# Side-chain replacements in a nanobody directed at TabA

The target is the bacterial toxin-antitoxin biofilm protein TabA.

Target sequence: MVIDTLDNAHRYECLHPRFKAAFDFLRNPSVNELPAGRTDLAGDALFALTQSYETRPIQEGKLEAHRRYIDIQFLVDGEEFVGYAPLTNQKVSAPHDDAKDIAFYEGEAWFTLLRKNMFAIFFPQDAHLPSRHTDKPSAVKKIVLKIAVSS

Starting nanobody, numbered sequentially along the chain: QVQLVESGGGLVQPGGSLRLSCAASGFTFSKFSMTWVRQAPGKGPEWIADISWSGRTLRDDSTKGRFTISRDNAKNTLYLQMTSLKPEDTALYYCTANDNEHLSSPDTKGYRGPGTQVTVSS

In silico complex, binder last:
Amino acid sequence: MVIDTLDNAHRYECLHPRFKAAFDFLRNPSVNELPAGRTDLAGDALFALTQSYETRPIQEGKLEAHRRYIDIQFLVDGEEFVGYAPLTNQKVSAPHDDAKDIAFYEGEAWFTLLRKNMFAIFFPQDAHLPSRHTDKPSAVKKIVLKIAVSS
Amino acid sequence: QVQLVESGGGLVQPGGSLRLSCAASGFTFSKFSMTWVRQAPGKGPEWIADISWSGRTLRDDSTKGRFTISRDNAKNTLYLQMTSLKPEDTALYYCTANDNEHLSSPDTKGYRGPGTQVTVSS
């Protein structure tokens, strides 16, 4: 798992062949004006999901993980808490859905604050619990880059 | 089985008003954030306004207060109240829905309706 600011994103571009293209997309100021929806950068190998939502309480969420895609979750506006745990032998709360590339787990998580111009990278072994608040809801605009693990 | 159907568009004179509706079915509407988007001929999509699942406006609309987003979770309907319409507002208007429980899913498309045409004659 990585959490950092966009200004430091170059440090992580060696971790996958498509990460440079992903971060170059985020560096373009025009992404701040994208509507909710999907934007293809390289078909199913690399695409962006633009999202707007209000955060929910930490206690309402479940740990999630993906098998086919790496997440780069970038905050365009607002703030949220995101939980993290290494995926080991947690009890499965909902089994893997192949169509949605997601499974849910029970377990403890460590929470950190994700703010405007910050990103998190979640690999398939990184169980995560995004979109949370501890006190007051936050309005969030987020871009989730989906990078296929490998061909 | 998910459907979003926009209505209330049409031809209107400059300075007029319209109320757009987006009827939702096939999902739990009260769990979704909703967005109005417009697209004029030859232009890219323009984001108008967002509303949270709880009915809170998520950001100010780009029309500087001329348009007001609202929702009725009991009727599964999203609204856009448009006032002081200008020829520049001529576009296809459509709604989108984002699932707050599956935000990081690789679902290839958010839910989107076919849109309703708004034409402001000049």

All structures here are computed, and the effects on binding are estimates that no experiment has yet tested.

## Positions across the three CDRs

The first trial is S52N in the binder's CDR2. The starting design has no reliable placement on TabA, so the serine has no assignable partners. Predicted binding is weaker. The variant is just as poorly placed, which leaves the loss unexplained, and the starting design remains the current lead.

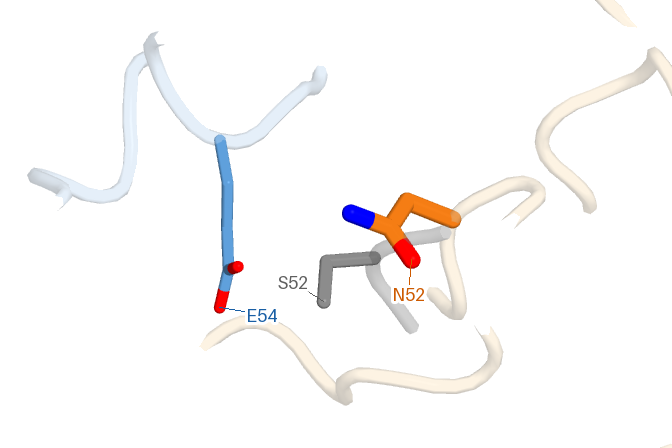
Binder S52N near target E54, with the old side chain in gray, the new one in orange and target residues in blue. Each close-up shows one of several predicted models, with close polar atoms joined by dashes; the description keeps to bonds found in a majority of the models.

S105Q lengthens a polar CDR3 side chain whose contacts are likewise unknown. It comes out behind in the prediction. No dependable binding mode emerges to suggest why, and the serine stays.

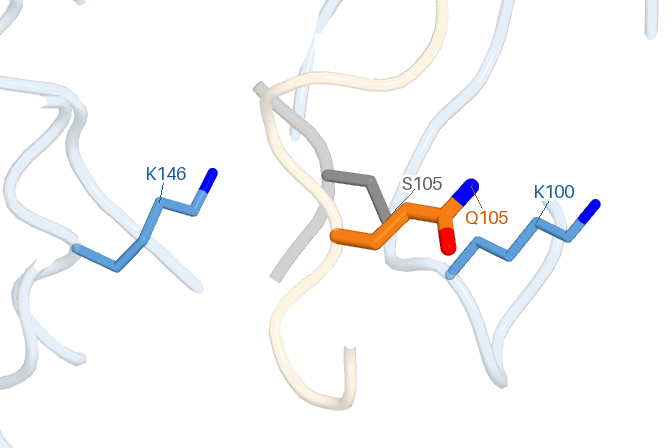
Binder S105Q with target K100 and K146.

In CDR1, K31D reverses the charge of a lysine with no established partner. Predicted affinity is about the same. The docking remains uncertain, and the replacement is not kept.

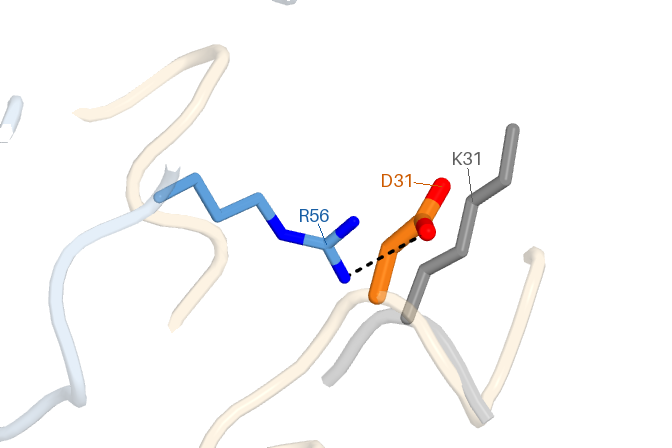
Binder K31D with target R56.

N100Y puts an aromatic ring in place of a CDR3 asparagine, again without defined contacts. The prediction is roughly level with the current lead. The tyrosine lies against target Y53 and hydrogen-bonds to the backbone of target E54, but these plausible contacts bring no clear advantage, and the asparagine is retained.

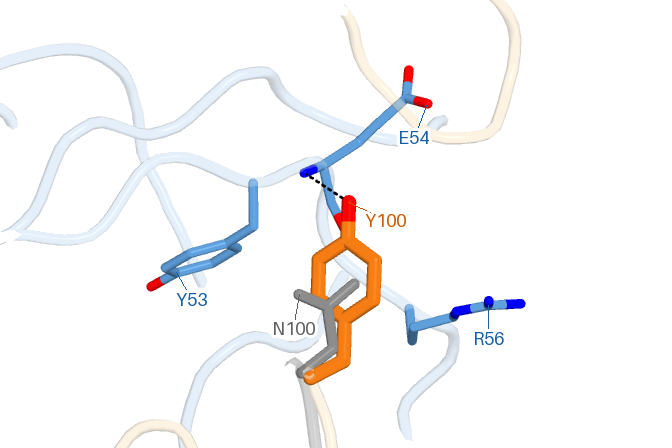
Binder N100Y with target Y53, E54 and R56.

R59K keeps the positive charge of a CDR2 arginine whose partners are unresolved. Predicted binding is essentially unchanged. The lysine cannot be located reliably against the target either, so the starting design stands.

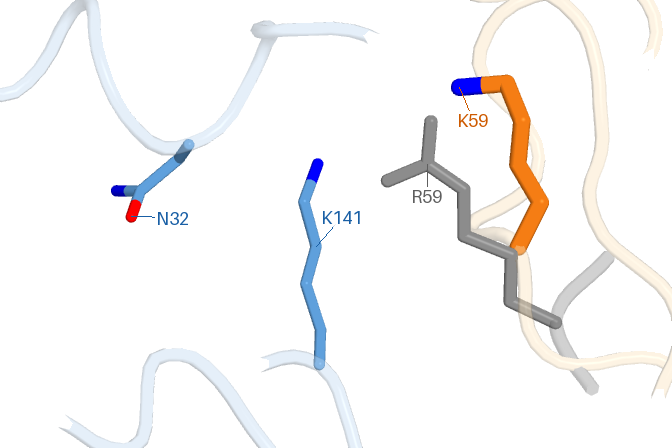
Binder R59K with target N32 and K141.

G110F adds a large hydrophobic side chain at a CDR3 glycine with no assignable contacts. Predicted affinity increases greatly, and the variant becomes the current lead. The nanobody now takes a defined position, with the ring resting on target A36, G37, L49 and Q51. The small alanine and glycine probably leave room for a flat ring beside the leucine, giving an anchor that the binder's glycine cannot supply.

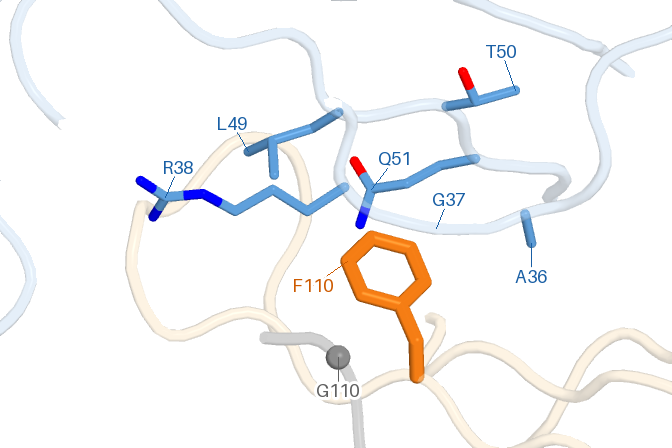
Binder G110F with target A36, G37, R38, L49, T50 and Q51.

## Along the target strand from Q51 to E54

D50W replaces a CDR2 aspartate that touches and hydrogen-bonds to target S52. The change is expected to hurt and is dropped. Tryptophan contacts target S52, Y53 and A139, but the nanobody shifts, and binder S33 and W53 lose their packing against target S52 and E54, respectively. The indole seems too bulky for this polar site.

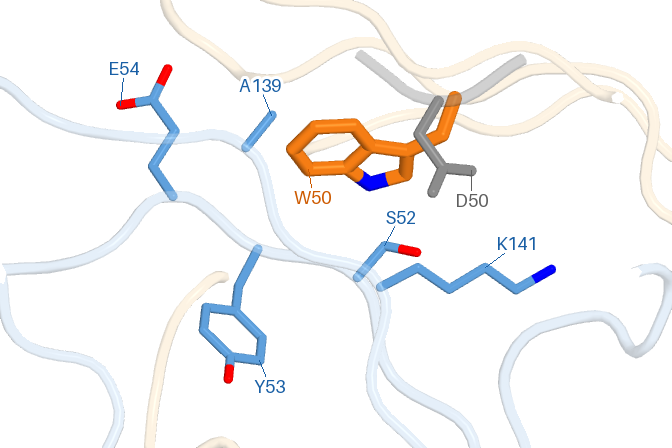
Binder D50W with target S52, Y53, E54, A139 and K141.

L103F enlarges a CDR3 leucine that sits against target Y53. Predicted affinity decreases. Phenylalanine still meets Y53, reaches target S131 and makes a backbone hydrogen bond to target Q51. However, Q51 loses its packing with binder N98 and its bond to the backbone of binder S104, suggesting that the ring displaces neighbouring parts of the loop.

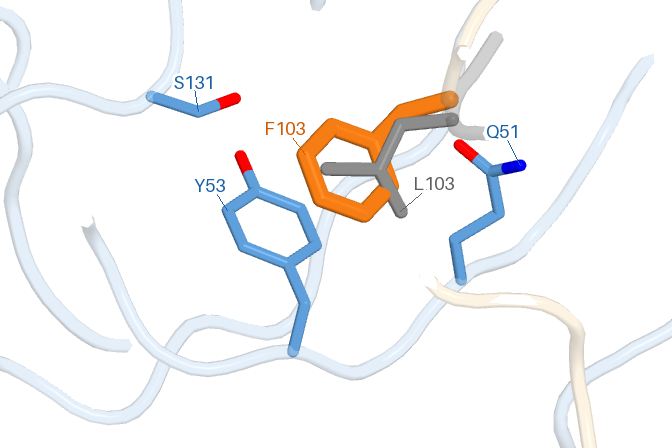
Binder L103F with target Q51, Y53 and S131.

L103N instead exchanges that leucine beside target Y53 for a polar residue of similar size. It too falls behind in the prediction, so the leucine stays. Asparagine leaves Y53 for target I102, and its backbone bonds to target Q51 while that of binder S104 again lets go. A new salt bridge from binder D50 to target K141 does not compensate. Both results suggest that leucine's shape and nonpolar character matter together.

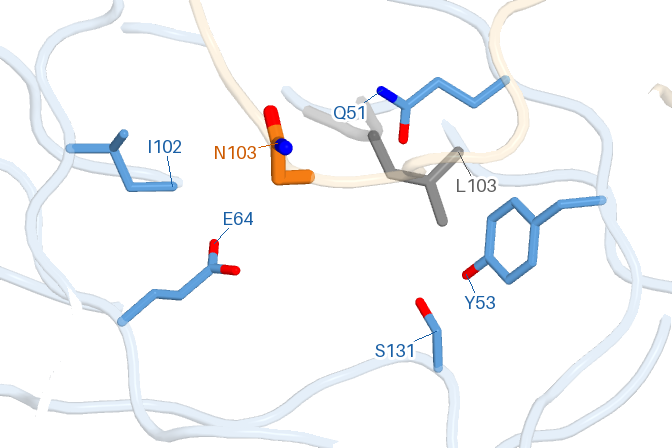
Binder L103N with target Q51, Y53, E64, I102 and S131.

N100T alters the CDR3 asparagine that, in the current lead, also leans on target Y53. Predicted binding is stronger, and the replacement is carried forward with G110F. Threonine keeps the same partner, while binder D50 trades its hydrogen bond to target S52 for a salt bridge with target K141. Binder N98 gains a bond to target S52, and binder E46 no longer lies close to the like charge of target E33. The compact, branched side chain may settle the loop in a way that tyrosine, tried on the starting design, does not.

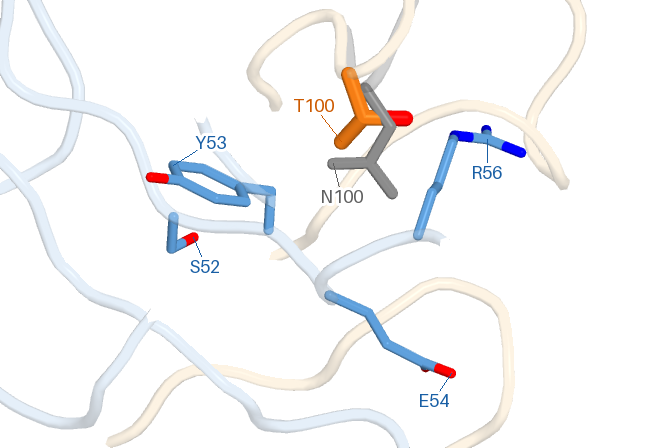
Binder N100T with target S52, Y53, E54 and R56.

## CDR2 against target A139 to K141

L58Y replaces a CDR2 leucine nestled among target D77, A139, V140 and K141. Predicted affinity decreases sharply, and the leucine is kept. Tyrosine only grazes target A139, and the bridge from binder D50 to target K141 disappears, as does packing by binder S33 and W53. The long, rigid ring probably cannot fit where the leucine does.

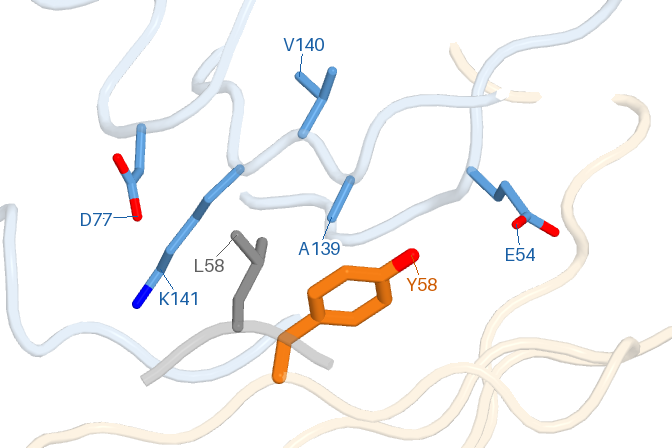
Binder L58Y with target E54, D77, A139, V140 and K141.

## CDR3 and CDR1

N98G removes a CDR3 side chain from a residue that contacts target A36 and Q51 and hydrogen-bonds to both the backbone and side chain of target S52. The variant comes out far behind in the prediction and is set aside. Glycine holds no lasting contact, and binder T108 also loses its hold on target L49 and Q51. The asparagine likely fastens CDR3 to the strand, whereas glycine leaves it more flexible.

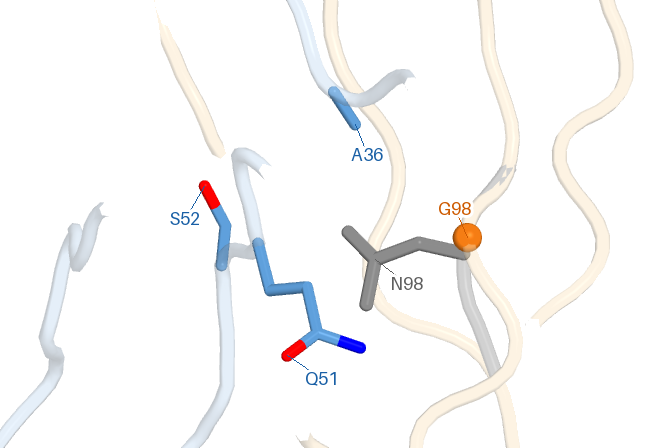
Binder N98G with target A36, Q51 and S52.

K31D is now tried on the G110F+N100T lead, where the lysine has no persistent contact with TabA. Predicted binding is weaker, so the lysine remains. Aspartate finds no partner either, while binder N98 loses a hydrogen bond to target S52 and binder T108 loses its contacts. Since the same replacement is neutral in the starting design, the effect appears indirect and dependent on context.

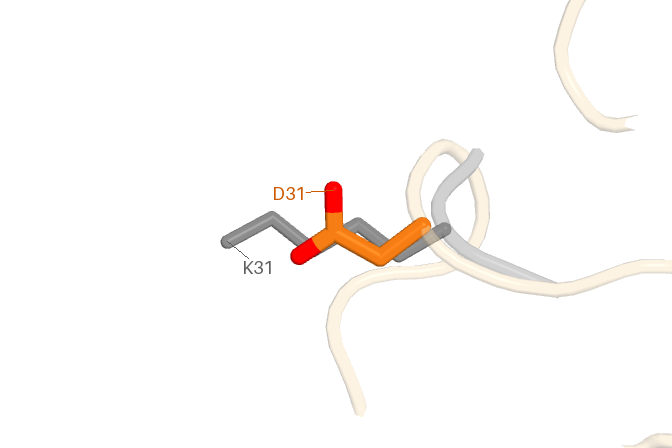
Binder K31D, with no target residue near enough to be drawn.

T108I changes a CDR3 threonine that touches target L49 and hydrogen-bonds to target Q51. It is expected to help and joins the current lead. Isoleucine packs against both residues, and binder S104 gains a hydrogen bond to Q51. Some packing is lost, including that of binder T100 on target Y53. Better nonpolar coverage of target L49 plausibly outweighs this while Q51 still has polar partners.

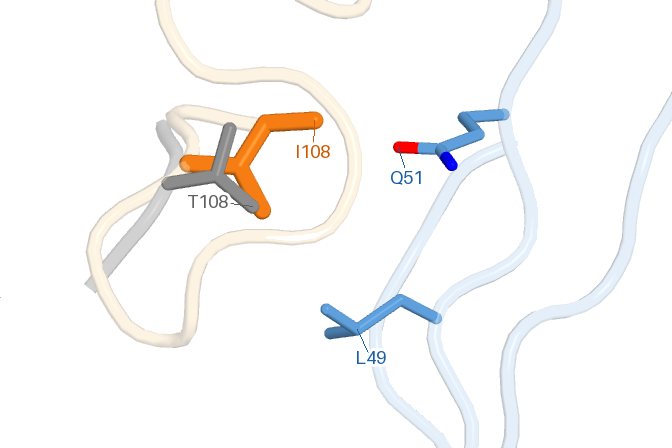
Binder T108I with target L49 and Q51.

S33T adds a methyl group to a CDR1 serine that lies against target S52 and bonds to its backbone. Predicted binding is much weaker, and the serine is retained. Threonine makes the same local contacts, so these do not explain the loss. Elsewhere, binder D50 loses its bridge to target K141 and binder W47 leaves target D77, hinting that the methyl disturbs a closely fitted region.

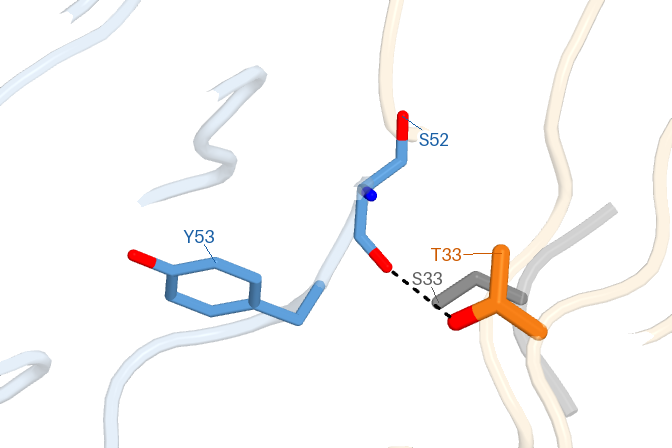
Binder S33T with target S52 and Y53.

## The interface as a whole

The best design is G110F+N100T+T108I, with far stronger predicted binding than the starting nanobody and a confidently modelled interface.

Final sequence: QVQLVESGGGLVQPGGSLRLSCAASGFTFSKFSMTWVRQAPGKGPEWIADISWSGRTLRDDSTKGRFTISRDNAKNTLYLQMTSLKPEDTALYYCTANDTEHLSSPDIKFYRGPGTQVTVSS

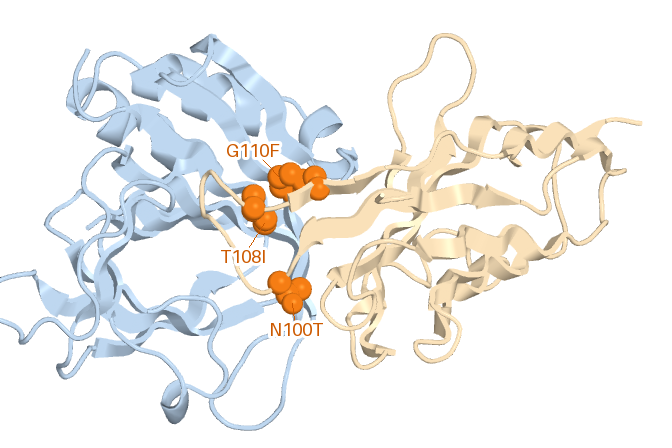
The final complex, with TabA in pale blue, the nanobody in pale orange and side chains that differ from the start as orange spheres.

The predictions favor hydrophobic cover around target L49, with an aromatic ring at binder position 110 reaching target A36 and G37, and isoleucine at binder position 108. They prefer leucine at binder position 58, against target D77 and A139 to K141, and at binder position 103, against target Y53. Around target S52 they favor compact polar side chains: binder S33 and N98 for hydrogen bonds, and binder D50 for pairing with target K141. Threonine is preferred at binder position 100, apparently for an indirect effect.

The predictions argue against the larger aromatic residues tried at binder positions 50, 58 and 103, asparagine at 103, glycine at 98, aspartate at 31 and even an extra methyl at 33.